# Reading an antibody interface on MED18

The target is MED18 from Arabidopsis thaliana, subunit 18 of the Mediator complex of RNA polymerase II transcription. The site is made mostly of loops, with a few helix and strand residues.

Target sequence: MSMECVVQGIIETQHVEALEILLQGLCGVQRERLRVHELCLRSGPNLGVVSSEVRLLCDLDQPEPTWTVKHVGGAMRGAGADQISVLVRNMIESKVSKNALRMFYALGYKLDHELLKVGFAFHFQRTAHISVSVSSVNKMPKVHAIDEAVPVTPGMQIVDVTAPATSENYSEVAAAVSSFCEFLAPLVHLSKPSISTGVVPTAAAAAASLMSDGGGTTL

Starting antibody Fv: VH: QVQLVQSGAEVKKPGASVKVSCKASGYTFKSYAMNWMRQAPGQGLEWMGAINPQNGYPKYADKFQGRVTFTLDTSISTAYMELSRLRSDDTAVYYCARDDFVSDYFDYWGQGTLVTVSS VL: DVVMTQSPLSLPVTLGQPASISCRSSQSLVGSNGYTFLHWYLQKPGQSPQLLIYKVSNRDSGVPDRFSGSGSGTDFTLKISRVEAEDVGVYYCMQSSHVPYTFGQGTKLEIK

HC and LC mark the binder's heavy and light chains, each numbered sequentially; residues without either label belong to MED18. Structures and outcomes alike are computed, with nothing measured in a lab.

## CDR-H2 and CDR-L3

Is HC Q54F with LC S97N harmful or helpful to the complex? It is predicted to be very harmful. HC Q54 hydrogen-bonds to the backbone of S167, E168 and S171, while the LC S97 backbone bonds to R77. The variant has no reliable placement on the target. Phenylalanine cannot supply glutamine's hydrogen bonds, a plausible cause, though the two changes are not separated.

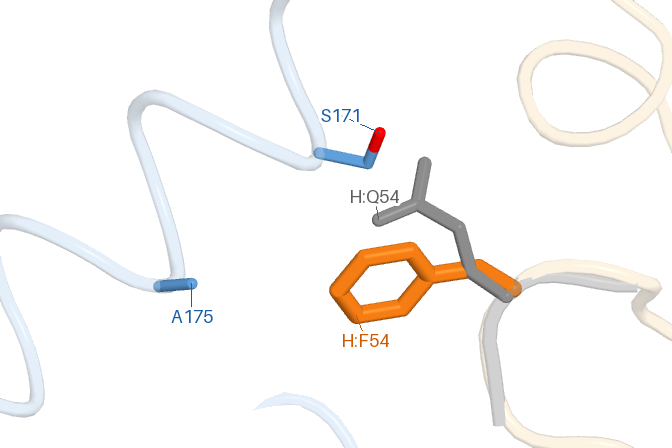
HC Q54F near S171 and A175, with the old binder overlaid on the new pose, the old side chain gray, the new orange and target residues blue. Only one of the repeated predictions is pictured each time, with dashes for its possible hydrogen bonds; only those that persist from model to model count as bonds in the text.

What do HC A50Y and LC S97T do to affinity? Predicted affinity rises sharply. HC A50 only grazes A79, whereas tyrosine lies against G78, A79 and D82, hydrogen-bonding to D82 and the A79 backbone. LC T97 keeps the backbone bond to R77. Nearby, HC F101 gains contact with A79 and G80, while HC N55 lets go of G80 and HC K59 of A79. Tyrosine probably fills unused space, although its share is not isolated. Both changes enter the running best.

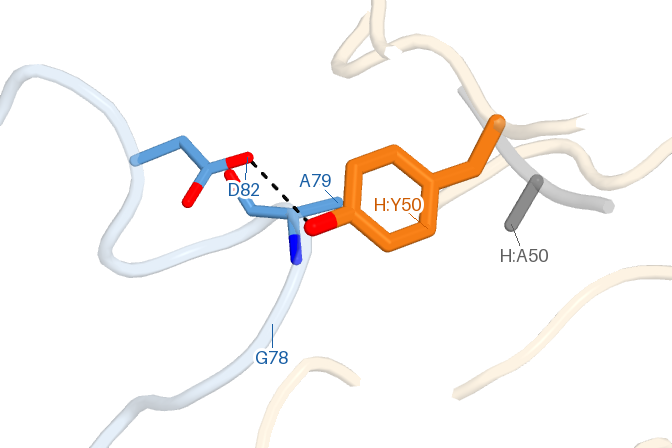
HC A50Y with G78, A79 and D82.

## CDR-H1 and CDR-L1

Would HC S31N with LC S32T improve, impair or maintain binding? The pair is expected to impair it. HC N31 still touches S167 but lacks serine's hydrogen bond to it. LC residue 32 trades T217 and T218 for S196, and HC Q54 loses its bond to the S171 backbone. New contacts from LC N33 apparently fail to compensate.

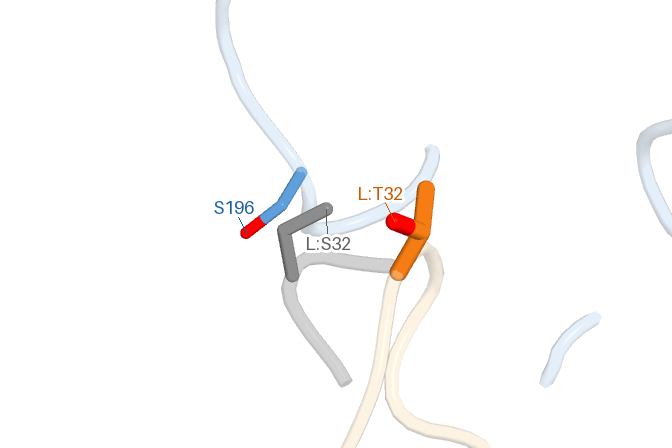
LC S32T beside S196, with the old binder overlaid on the new pose.

## Around the target's G74 to I84 stretch

Is there any binding penalty from HC A33V with LC T97S? Yes, a large one is predicted, with no dependable pose. HC A33 sits just within reach of A79, so a branched valine might crowd that loop. LC T97 bonds to R77 through its backbone, as serine does in the starting design, so that contact suggests no reason for the loss.

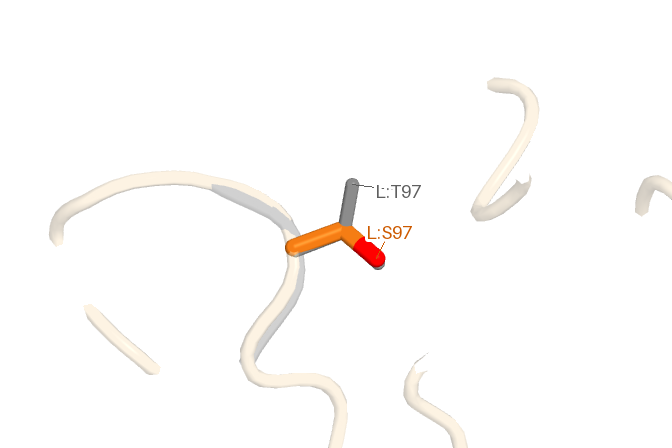
LC T97S, with the old binder overlaid on the new pose.

Were the binder to carry LC T97S and LC Y101W, how would it fare? It is predicted to fare far worse than the running best. LC Y101 lightly brushes G78, next to the R77 held by LC T97. A larger indole may not fit there, but the new complex is too uncertain to show this.

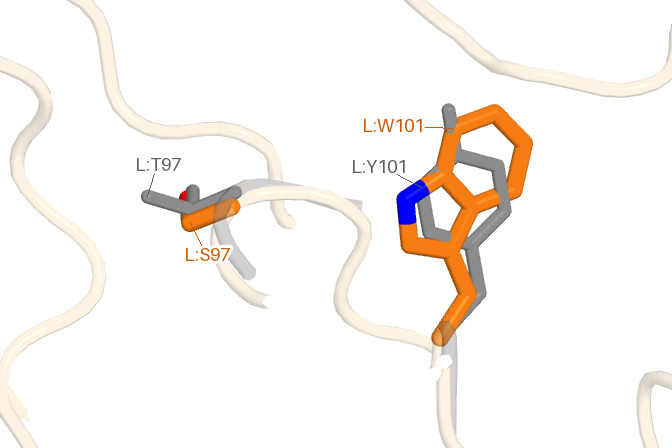
LC T97S and LC Y101W, with the old binder overlaid on the new pose.

Does HC K59Q with LC T97S help or harm the complex? The computed harm is severe, and no clear pose emerges. In the running best, HC K59 forms a salt bridge with D82, which neutral glutamine cannot reproduce. However, this variant and the previous two all share LC T97S, so that change could contribute to each loss.

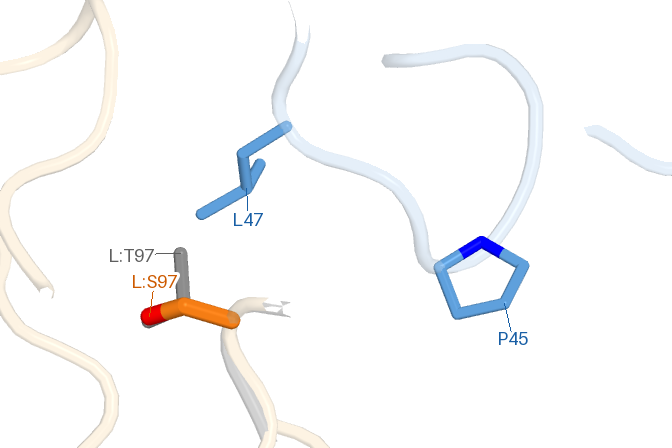
LC T97S near P45 and L47, with the old binder overlaid on the new pose.

How does affinity respond to HC N55S with HC V102N? Modelled affinity falls steeply, leaving the binder's position uncertain. HC N55 only skims D82, I84 and S171, but HC V102 nestles against G74, A75 and M76. Placing a polar amide where valine packs is the likelier problem, since it must shed water and may find no bonding partner.

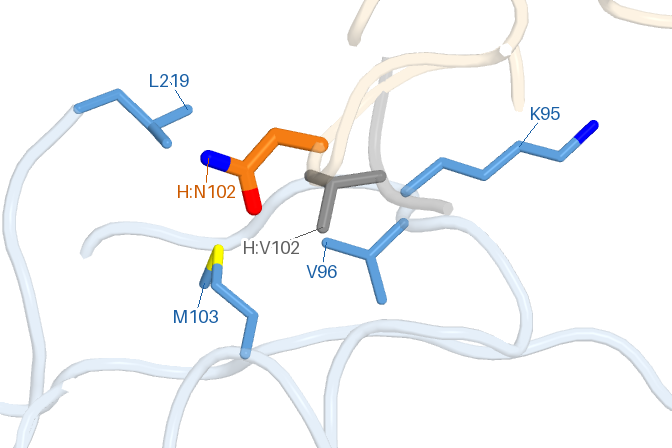
HC V102N near K95, V96, M103 and L219, with the old binder overlaid on the new pose.

## CDR-L1 and the heavy-chain loops

Should HC N55T, LC G31Y and LC F37Y together improve, impair or maintain binding? They are expected to improve it. LC G31 has no steady contact, whereas tyrosine there rests against R77, and LC Y37 retains phenylalanine's contact with the same arginine. HC T55 stays peripheral, while its neighbour HC Q54 gains hydrogen bonds to S171 and the Y170 backbone. Aromatic rings suit arginine's flat, charged end, so the added ring may explain the gain. All three changes carry forward.

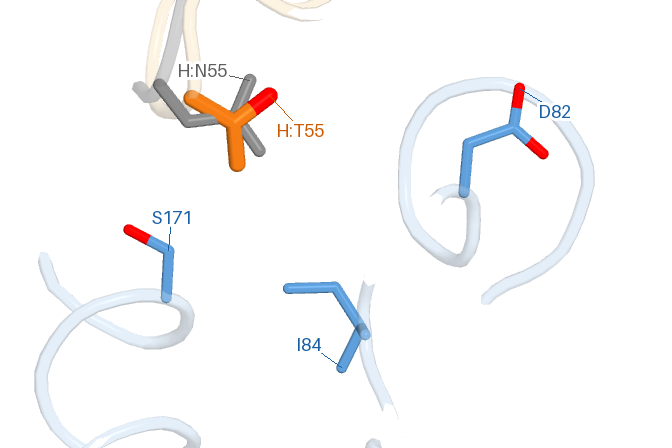
HC N55T with D82, I84 and S171.

Do HC S31D, LC Y31G and LC Y37F bring a binding penalty? Yes, a heavy predicted one, without a trustworthy pose. The LC reversions remove one ring from R77 and the hydroxyl from another. HC S31 hydrogen-bonds to both the side chain and backbone of S167, and aspartate there might be repelled by nearby E168. Either chain could be responsible.

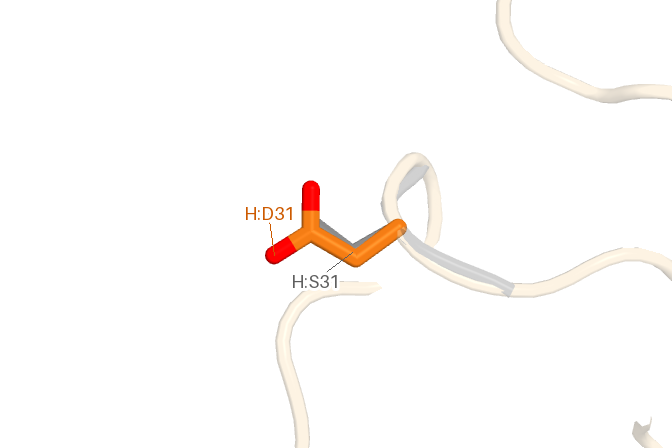
HC S31D, with the old binder overlaid on the new pose.

How would a binder with HC K59H and LC S32M compare with the running best? It is predicted to be far worse, and cannot be placed with confidence. Histidine is shorter than lysine and mostly uncharged, making it a poor salt-bridge partner for D82. Methionine adds bulk where LC S32 just reaches I195. Their separate effects are unknown.

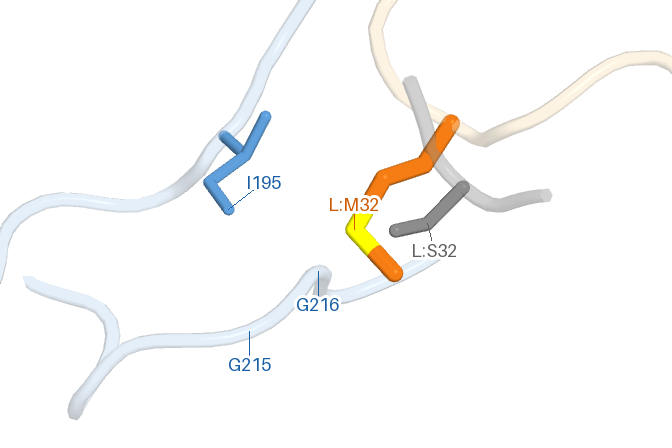
LC S32M with I195, G215 and G216.

Is HC Q54F with LC S32F harmful or helpful? It is computed to be very harmful, again with no settled pose. LC S32 has little contact to lose, but HC Q54 now bonds to the backbone of S167, N169, Y170 and S171. Both variants containing HC Q54F fare badly, suggesting that this patch needs a polar partner, though neither tests the change alone.

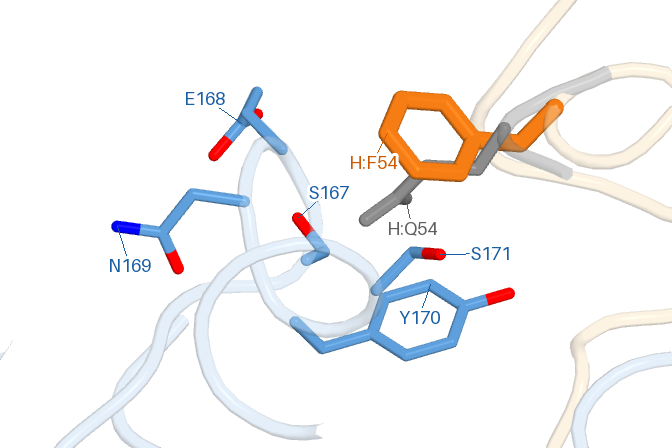
HC Q54F with target residues S167 through S171.

What effect do LC S32E and LC N33D have on affinity? Predicted affinity increases slightly. LC E32 skirts I195, S196 and T197, while LC D33 exchanges asparagine's packing against I195 for glancing contacts with R77, I195 and G198. These contacts do not clearly explain the gain, though negative charge near R77 may help. Both changes join the running best.

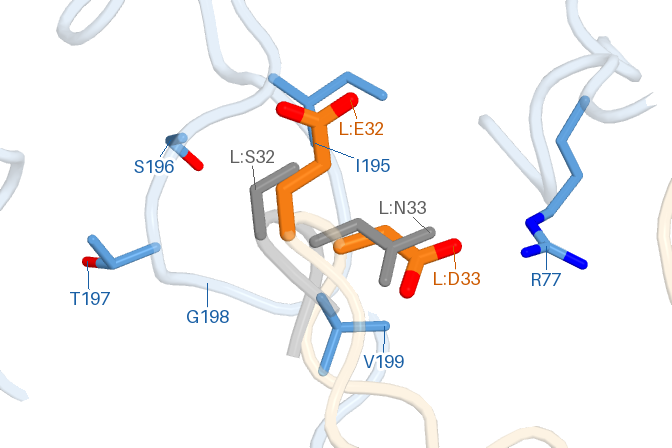
LC S32E and LC N33D with R77 and target residues I195 through V199.

## CDR-H3 and its neighbours

Would you expect HC D104H with LC Y37D to improve, impair or maintain binding? The prediction is a major impairment. The salt bridge to R77 moves from HC D104 to LC D37, displacing an aromatic contact, and HC H104 bonds to the R77 backbone instead. HC Y50 also loses its hold on D82. A salt bridge somewhere on R77 seems insufficient; the surrounding arrangement probably matters too.

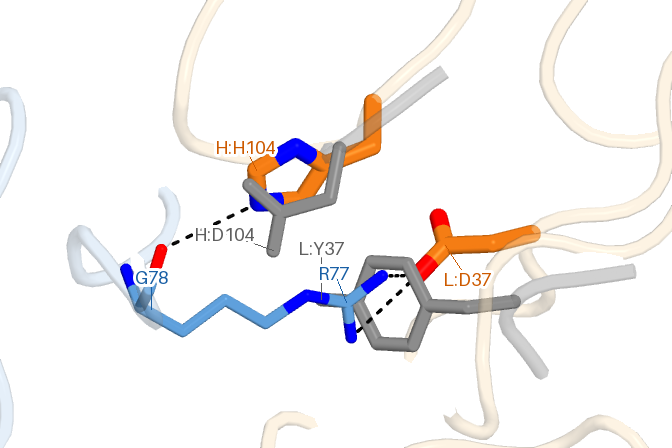
HC D104H and LC Y37D with R77 and G78.

Is there a binding cost to HC K59Y with HC F101Y? Yes, a slight one is predicted. HC Y59 merely grazes D82, giving up the salt bridge. HC Y101 keeps phenylalanine's contacts except for A79, and HC Y50 loses its hydrogen bonds to A79 and D82. So mild a decline suggests that losing this salt bridge does not by itself explain the large drops with glutamine or histidine at HC position 59.

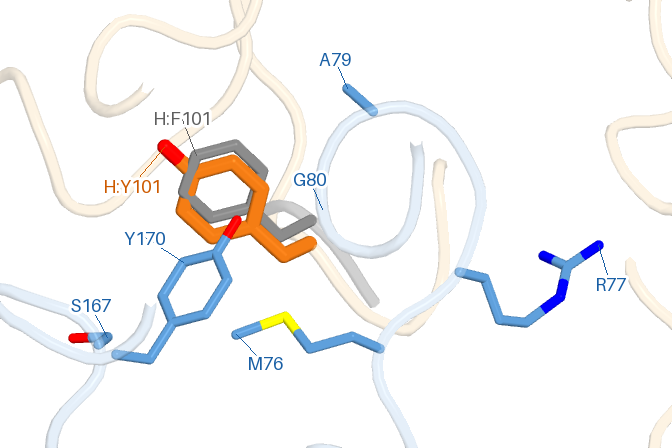
HC F101Y with M76, R77, A79, G80, S167 and Y170.

## The whole interface

The best design overall carries HC A50Y and HC N55T, together with LC G31Y, LC S32E, LC N33D, LC F37Y and LC S97T. Its predicted binding is far better than that of the start, and its modelled interface is confident.

Final sequence: VH: QVQLVQSGAEVKKPGASVKVSCKASGYTFKSYAMNWMRQAPGQGLEWMGYINPQTGYPKYADKFQGRVTFTLDTSISTAYMELSRLRSDDTAVYYCARDDFVSDYFDYWGQGTLVTVSS VL: DVVMTQSPLSLPVTLGQPASISCRSSQSLVYEDGYTYLHWYLQKPGQSPQLLIYKVSNRDSGVPDRFSGSGSGTDFTLKISRVEAEDVGVYYCMQSTHVPYTFGQGTKLEIK

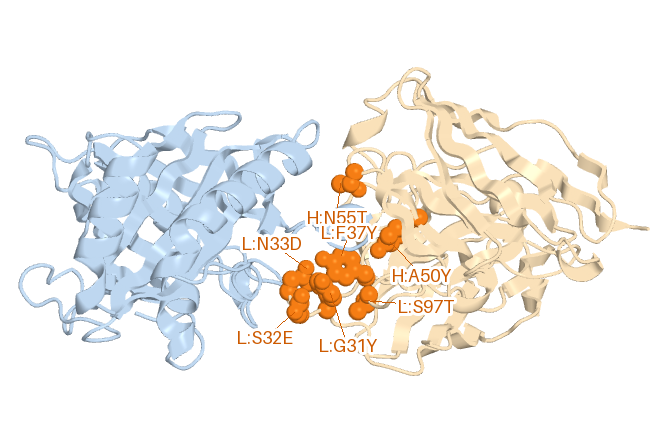
The final complex, with MED18 pale blue, the binder pale orange and side chains that differ from the start as orange spheres.

The predictions favor a binder that encloses R77, using aromatic rings at LC 31 and LC 37, an acid at HC 104, and backbone hydrogen bonds from LC 96 and LC 97, preferably with threonine at the latter. Along G74 to D82, they favor tyrosine at HC 50, hydrophobic packing from HC F101 and HC V102, and lysine at HC 59 opposite D82. The S167 to S171 stretch suits neutral hydrogen-bonding partners: HC S31, HC N52 and HC Q54. Acids at LC 32 and LC 33 together add a little.

Because the changes come in groups, what to avoid is less certain. The predictions argue against phenylalanine at HC 54, asparagine at HC 102, asparagine or aspartate at HC 31, and moving the acid from HC 104 to LC 37. They also counsel caution with added hydrophobic bulk at HC 33, LC 32 and LC 101.